A binder for this site on a bacterial mRNA interferase faces a mixed chemical problem. The surface combines nonpolar leucines and valines with glycines, serines and charged side chains, spread over helices, strands and loops. Covering nonpolar groups is generally favorable, whereas polar groups that lose their water need new partners.

Target sequence: MVISQGEVWWADIPPPAGSEAGFRRPVVVVQGDALNRSRIATVVCVPLTGNLKWADAPGNVLLGARSTKLSKDSVANVSQIVALDKSFLTERVAKLSPSKVELVLSGIDVVLGR

The starting design is a 94-residue minibinder that meets the target with two helices and a loop.

Starting sequence: SEEERRERQLREFYRLFRLLFQIFAKRMKEIMEAAGGEESEETEEELDEETKAYLKIMKEAKKAAKKGESAEETMEKVAKETGLEKLIEELKAQ

Here is the predicted structure of the unmutated complex.
Amino acid sequence: MVISQGEVWWADIPPPAGSEAGFRRPVVVVQGDALNRSRIATVVCVPLTGNLKWADAPGNVLLGARSTKLSKDSVANVSQIVALDKSFLTERVAKLSPSKVELVLSGIDVVLGR
Amino acid sequence: SEEERRERQLREFYRLFRLLFQIFAKRMKEIMEAAGGEESEETEEELDEETKAYLKIMKEAKKAAKKGESAEETMEKVAKETGLEKLIEELKAQ
């Protein structure tokens, strides 16, 4: 399975211990392609949410449905950046333009204070 | 000293960066709302051009700050060059 920086994927995230319910959420791959091409088992992603109120949070990026190829506009919630097992990424939906990838990375920098 | 100037400009850069990112994010939202929530090829192109201009402002200002040159003056200069003067105007209104 080939995963590239800037791709939008559906991820099936397993439930925390003691729960039967997982959840399915779109994510943007922010991990660099050198690591994506390696044997590392995980990939660093930023989750997307349809709750547009989150667009006002520091570092967050509003992404249009045309850019993500999702049914609705989404917000990249950069403060919830997470490493996921690559096997959790089940369906590639799109690849963001380079400028939008750089904007999400810039938003991560806001959160990290860089 | 030069190191003290560099440190002051980097601190100023990060303060301004956080504020300008928020202003720019608001502008992106406004562009999308003016299109009625429907992204067209013209809207997508506008968003892309605006994003490239914004990123250039930040890149050049950070570079200047690392050399001890004024981050704010560089942001103003590049914003004027790229057509994003309104971001600087809004920043100064805060």

All structures and outcomes here come from computation, and none has been measured. Each trial makes one or more replacements in the binder and is compared with the reference, meaning the best design up to that point. The starting design is the first reference.

## Trial 1: E44Q

Binder E44, in helix 2, lies against target R66. Its replacement by glutamine ranks worse and is dropped. The variant has no reliably predicted pose, so its contacts cannot be read. Glutamine keeps roughly the shape of glutamate but lacks its charge, which suggests that a negative charge is useful beside this arginine.

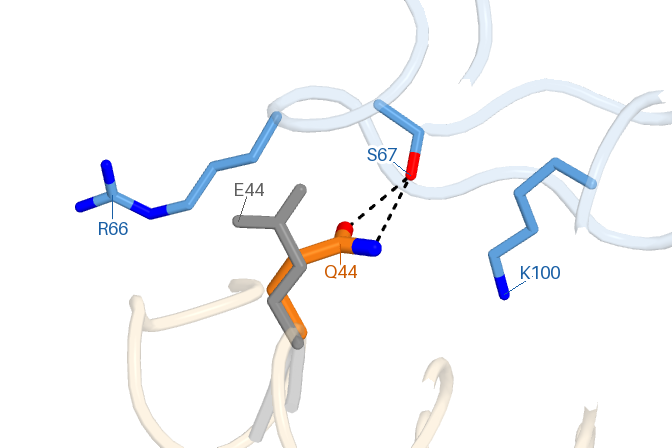
Binder replacement E44Q is shown with the old side chain in gray, the new one in orange, and target R66, S67 and K100 in blue. Here and below, any dashes link polar atoms that lie close in one sampled model; the text goes by what most predictions agree on, which may be fewer bonds.

## Trial 2: M32V and L55K

Binder M32, in helix 1, rests on target L62, while binder L55, in helix 2, meets target E102. Computed binding goes down sharply with the pair, and neither is kept. No dependable pose emerges. Valine may be too short to reach the leucine, or lysine may be costly to remove from water, but the two effects cannot be separated.

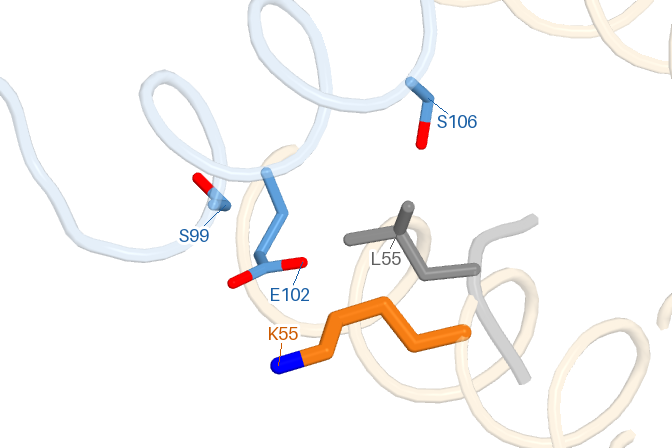
Binder replacement L55K is shown with target S99, E102 and S106.

## Trial 3: F21M and E39D

The ring of binder F21, in helix 1, sits among target G59, L103, S106, G107 and V110. Binder E39, in the loop, touches target G64 and R66 and hydrogen-bonds to the latter's backbone. This variant ranks far worse, so the reference stands. Its placement on the target is uncertain. Losing a broad, rigid ring is a plausible cause, although the shorter loop side chain could contribute.

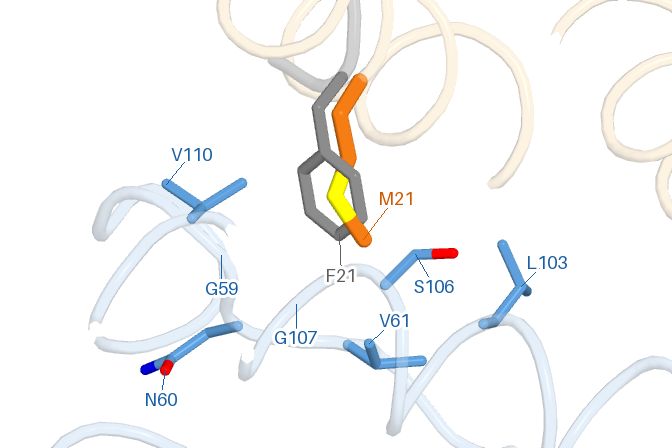
Binder replacement F21M appears among target G59, L103, S106, G107 and V110.

## Trial 4: K52Q

Binder K52, in helix 2, only grazes target S99. With glutamine there, computed binding is essentially unchanged, and the reference keeps lysine. The new side chain makes the same marginal contact, so the charge at this position probably matters little.

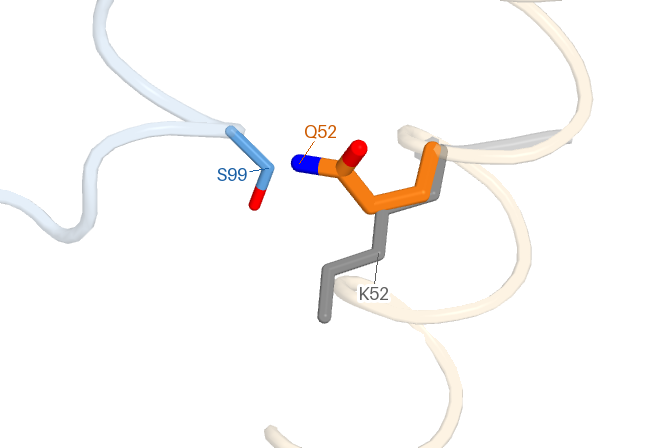
Binder replacement K52Q is drawn beside target S99.

## Trial 5: F21G

This replacement removes the binder side chain that lies against target G59, L103, S106, G107 and V110. The variant is expected to be a much weaker binder and is set aside. It yields no trustworthy pose, but this time the loss belongs to position 21 alone. The target's glycines probably leave room for a ring to settle close to the backbone, flanked by leucine and valine, and a binder glycine cannot fill that space.

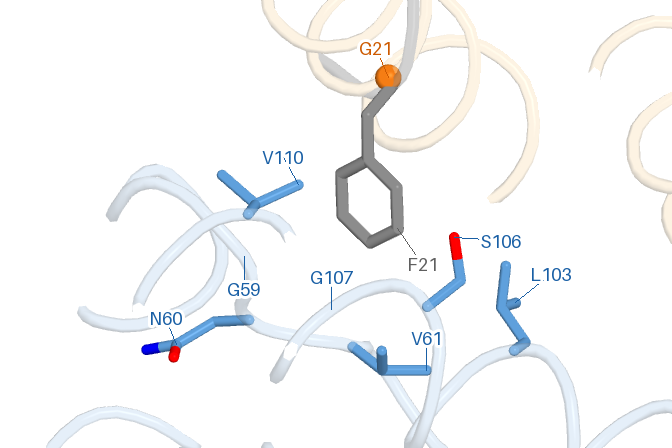
Binder variant F21G is laid onto the reference pose, near target G59, L103, S106, G107 and V110.

## Trial 6: Y54F

Binder Y54, in helix 2, leans on target L103, and phenylalanine differs from it only by lacking the hydroxyl. The variant outperforms the reference in silico by a wide margin, and Y54F is carried forward. The ring still meets target L103, which now also contacts binder L55. A likely explanation is that the hydroxyl is poorly accommodated in these nonpolar surroundings, so removing it lowers the cost of burial and allows closer packing.

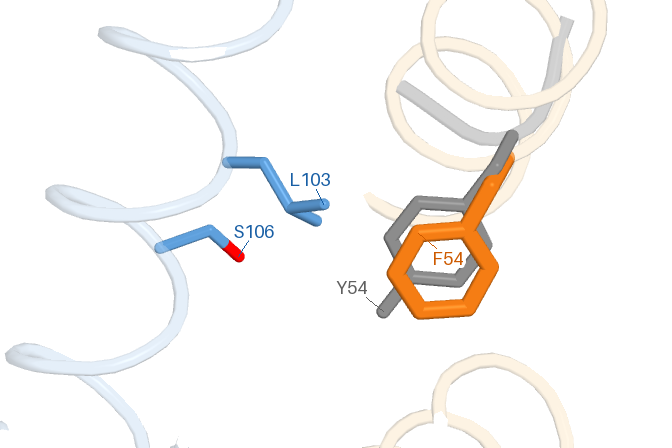
Binder replacement Y54F is shown with target L103 and S106.

## Trial 7: F17W

Binder F17, in helix 1, covers target D109 and V110. Tryptophan here is predicted to destabilize the complex and is not kept. It only brushes target S106 and V110, although binder E44 gains contact with target S67. The larger ring apparently cannot sit where phenylalanine does: more nonpolar area helps only if it fits.

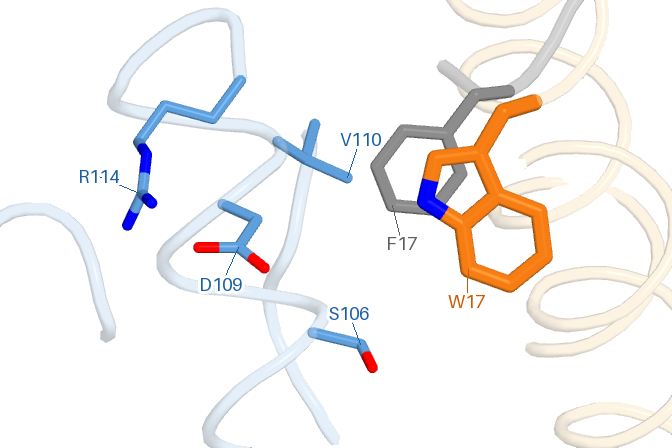
Binder replacement F17W appears with target S106, D109, V110 and R114.

## Trial 8: F17V and E44H

In the reference, binder F17 rests on target D109 and V110, and binder E44 lightly touches target R66, S67 and K100. Together the replacements rank worse, and both are dropped.

Valine retains only a faint contact with target V110. Histidine lies against target R66 and hydrogen-bonds to target S67. Elsewhere, binder E41 gains a salt bridge to target R66, and binder K29 leaves target L62. The new polar contacts may fail to offset the lost packing, though neither replacement can be blamed alone.

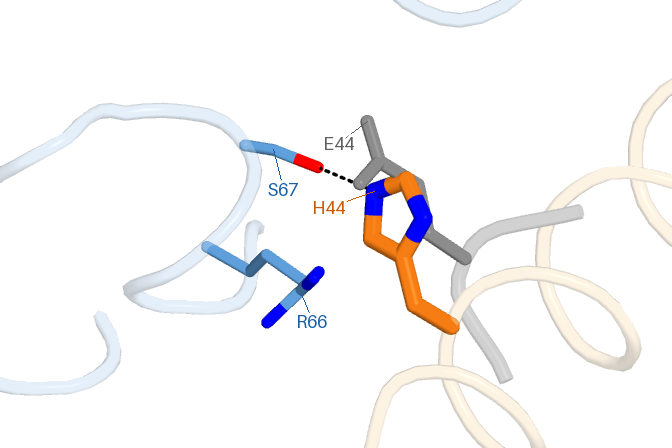
Binder replacement E44H is drawn with target R66 and S67.

## Trial 9: D48L

Binder D48, in helix 2, hydrogen-bonds to target S97 and S99 and forms a salt bridge with target K100. Computed binding falls steeply with leucine, so aspartate stays. The variant cannot be placed with confidence. Leucine has a similar branched shape but can make none of these polar interactions, which probably accounts for the loss.

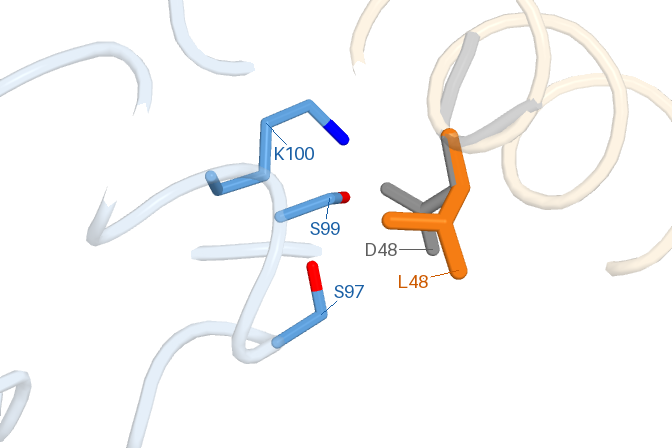
Binder variant D48L is laid onto the reference pose beside target S97, S99 and K100.

## Trial 10: Y14R

Binder Y14, in helix 1, contacts G113 and R114 at the end of the target chain. The arginine variant ranks better and becomes the reference. Binder R14 lies alongside target R114, with no new hydrogen bond or salt bridge. Arginines can stack despite their like charges, but the contacts do not explain this gain.

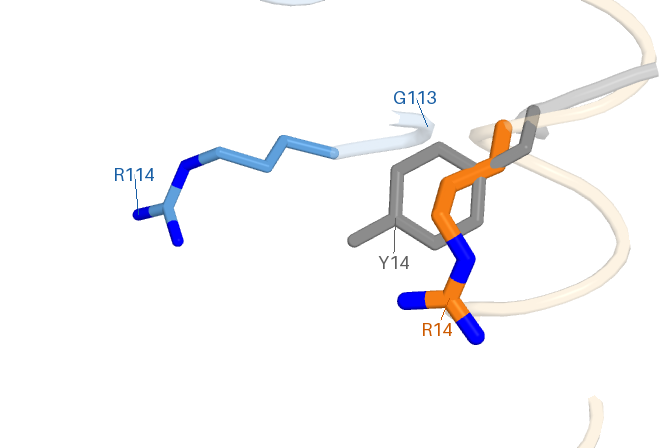
Binder replacement Y14R is shown with target G113 and R114.

## Trial 11: E44A

Binder E44 now touches target R66, hydrogen-bonds to target S67 and forms a salt bridge with target K100. Alanine underperforms in silico and is not adopted.

Only a slight contact with target R66 remains. Binder D48 also loses its links to target S97 and K100, and binder K29 loses target L62. In exchange, binder E39 bonds to the backbone of target R66, and binder L55 reaches target S99. As with glutamine, the missing carboxylate is the likely cause, and it may also help organize the neighboring polar contacts.

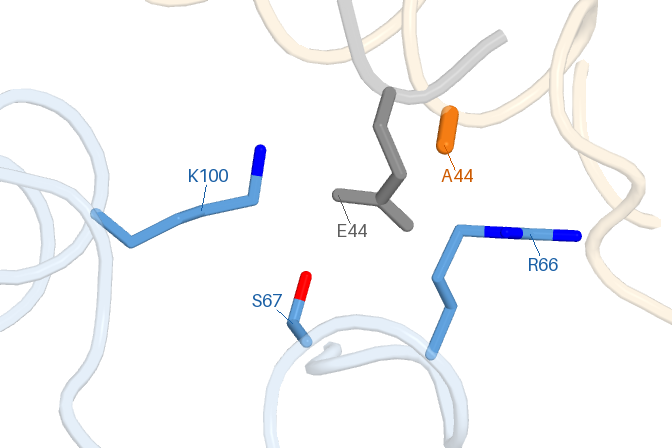
Binder replacement E44A appears with target R66, S67 and K100.

## Trial 12: M28L

Binder M28, in helix 1, makes glancing contact with target K100 and L103. Leucine ranks about the same, leaving the reference as it is. It skims target L103, while binder E39 gains a hydrogen bond to the backbone of target R66. Either nonpolar side chain seems adequate for so light a contact.

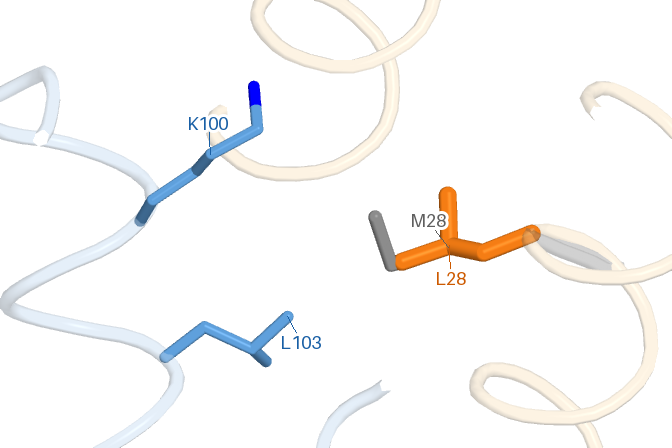
Binder replacement M28L is drawn with target K100 and L103.

## Trial 13: T51I and M58L

In helix 2, binder T51 sits against target S99 and L103, whereas binder M58 has no consistent target contact. The pair is predicted to stabilize the complex, and both replacements enter the reference.

Binder I51 keeps threonine's partners and adds target K100, and binder L58 just reaches target S106. Binder E39 also gains a hydrogen bond to the backbone of target R66. Isoleucine plausibly suits the target's leucine and the hydrocarbon stem of its lysine, but this trial cannot divide the credit between the replacements.

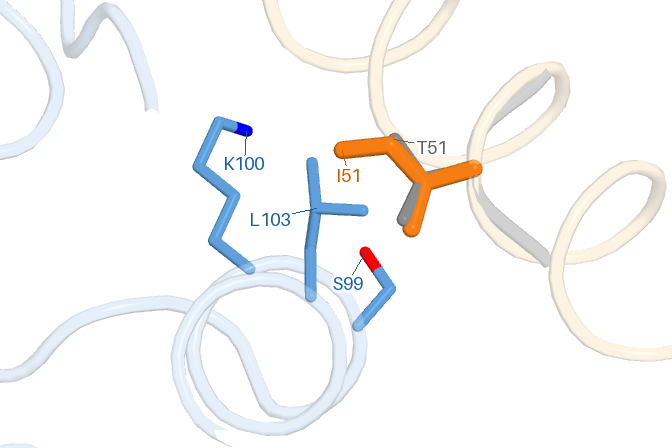
Binder replacement T51I is shown with target S99, K100 and L103.

## Trial 14: E39Q

Binder E39 contacts target G64 and R66 and hydrogen-bonds to the backbone of target A65 and R66, close to the like charge of target D73. Glutamine leaves computed binding about level and is not retained. It touches target G64, R66 and D73 only lightly. Relief of charge repulsion may roughly balance the lost hydrogen bonds.

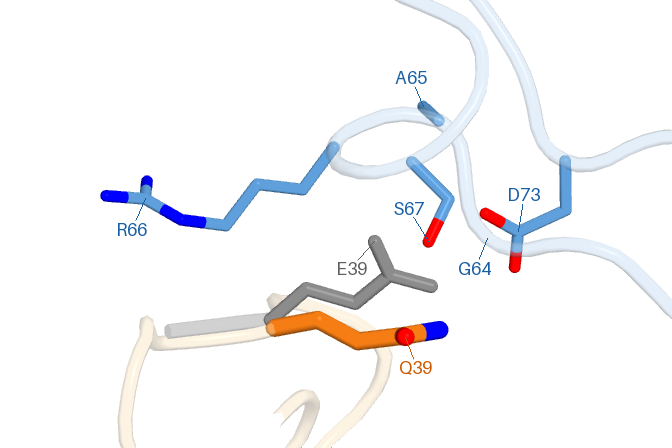
Binder replacement E39Q appears with target G64, A65, R66 and D73.

## Trial 15: L55H

Binder L55 rests against target E102. The histidine variant ranks alongside the reference, which keeps leucine. Histidine contacts target E102, L103 and S106 and hydrogen-bonds to that serine. Binder F17 also reaches target S106, and binder K29 forms a salt bridge with target D56. The added contacts may only repay the cost of taking polar groups out of water.

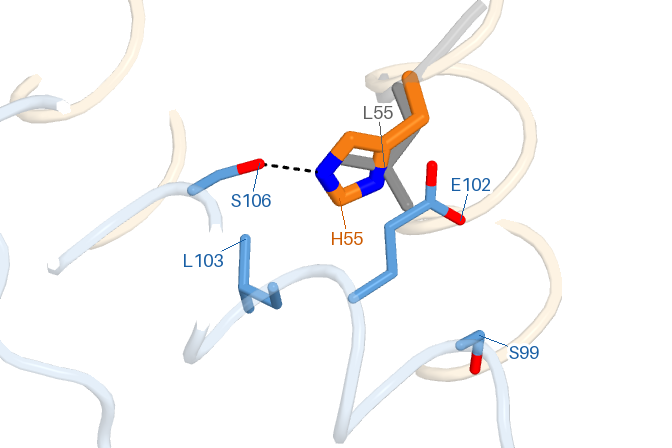
Binder replacement L55H is drawn with target S99, E102, L103 and S106.

## Trial 16: E39D

This replacement shortens the binder's loop glutamate, which touches target G64 and R66 and bonds to the backbone of target A65 and R66. The ranking hardly moves, and glutamate stays. Aspartate preserves most of these contacts and remains near target D73. This tolerance points toward F21M as the main problem in trial 3, although the reference has changed since then.

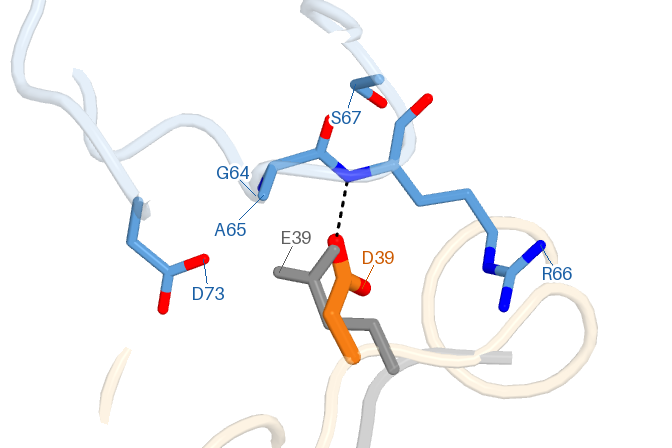
Binder replacement E39D is shown with target G64, A65, R66 and D73.

## Trial 17: F13Y and L47H

Binder F13, in helix 1, grazes target R114, and binder L47, in helix 2, grazes target K100. Predicted binding is much the same with both replaced, so neither is carried forward.

Tyrosine keeps the marginal contact, and histidine has no lasting one. Binder K29 gains a salt bridge to target D56, while binder M28 loses target L103 and binder E39 loses target G64 and a hydrogen bond to the backbone of target R66. Both replaced positions appear peripheral, though opposing effects could be cancelling.

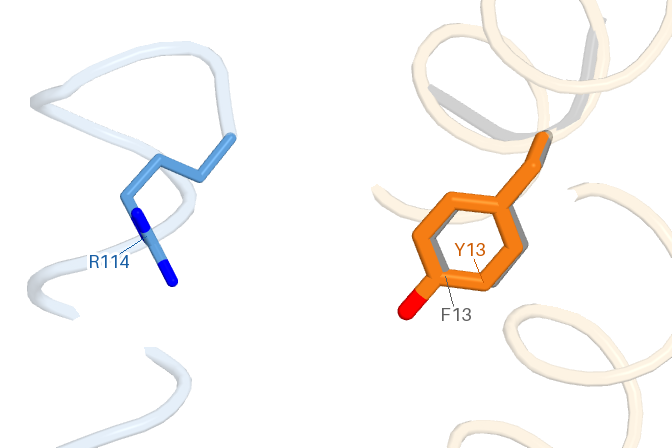
Binder replacement F13Y appears beside target R114.

## Trial 18: L55I

Binder L55, which contacts target E102, is exchanged for its isomer. The variant is expected to bind about as well as the reference and does not displace it. Isoleucine keeps the contact, while binder F17 gains target S106 and binder K29 pairs with target D56. Together with the histidine result, this suggests that position 55 accepts several shapes.

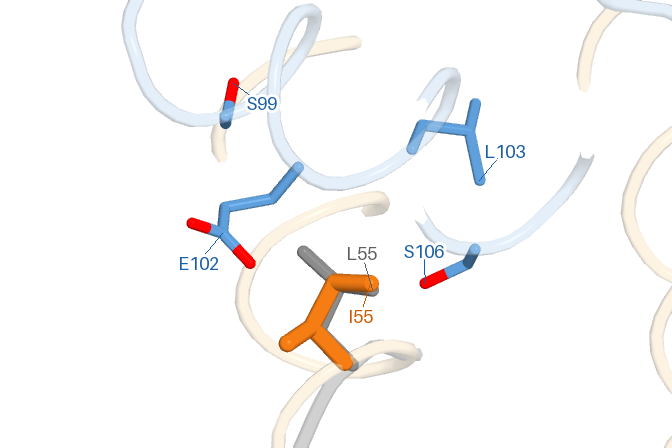
Binder replacement L55I is drawn with target S99, E102, L103 and S106.

## Trial 19: D48E

Glutamate adds one methylene to binder D48, the partner of target S97, S99 and K100. The variant ranks far worse and is discarded.

Binder E48 still makes the hydrogen bonds and the salt bridge, but contacts change along helix 1. Binder F17 loses target D109 and V110, and binder R14 shifts from target R114 to G113. Binder R18 meets target P58, and binder K29 pairs with target D56. The longer side chain may keep its partners only by displacing the binder, so a conservative replacement can carry a cost far from its own position.

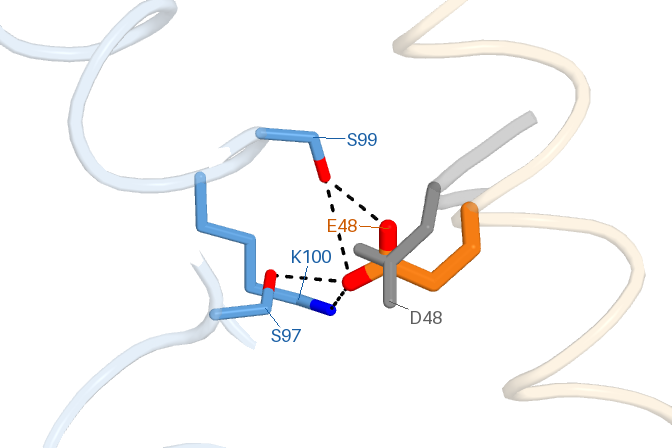
Binder replacement D48E is shown with target S97, S99 and K100.

## What the predictions favor

The best design of the series is the variant from trial 13, which carries Y14R, T51I, Y54F and M58L. It ranks far better than the start, and its interface is predicted with confidence.

Final sequence: SEEERRERQLREFRRLFRLLFQIFAKRMKEIMEAAGGEESEETEEELDEEIKAFLKILKEAKKAAKKGESAEETMEKVAKETGLEKLIEELKAQ

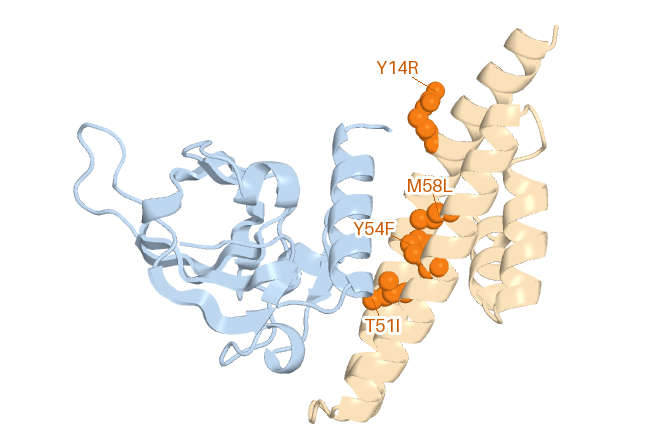
The whole final complex is shown with the target in pale blue, the binder in pale orange, and side chains that differ from the start as orange spheres.

The predictions favor a closely fitted nonpolar face against the target helix that bears L103 and V110. On the binder, this means phenylalanine at position 21 beside the target's glycines, phenylalanine at 17 over target D109 and V110, and phenylalanine in preference to tyrosine at 54. Binder I51 and L58 are favored as a pair, and arginine is preferred to tyrosine at 14 for reasons that remain unclear.

Next to that face, the predictions favor two acidic binder residues: glutamate at 44 for target R66, S67 and K100, and specifically aspartate at 48 for target S97, S99 and K100. Binder positions 28, 39, 52 and 55 tolerate the single replacements tried. The changes to avoid, by these predictions, are removing the ring at 21, enlarging it at 17, neutralizing 44, making 48 longer or nonpolar, and the pairings of M32V with L55K and F17V with E44H.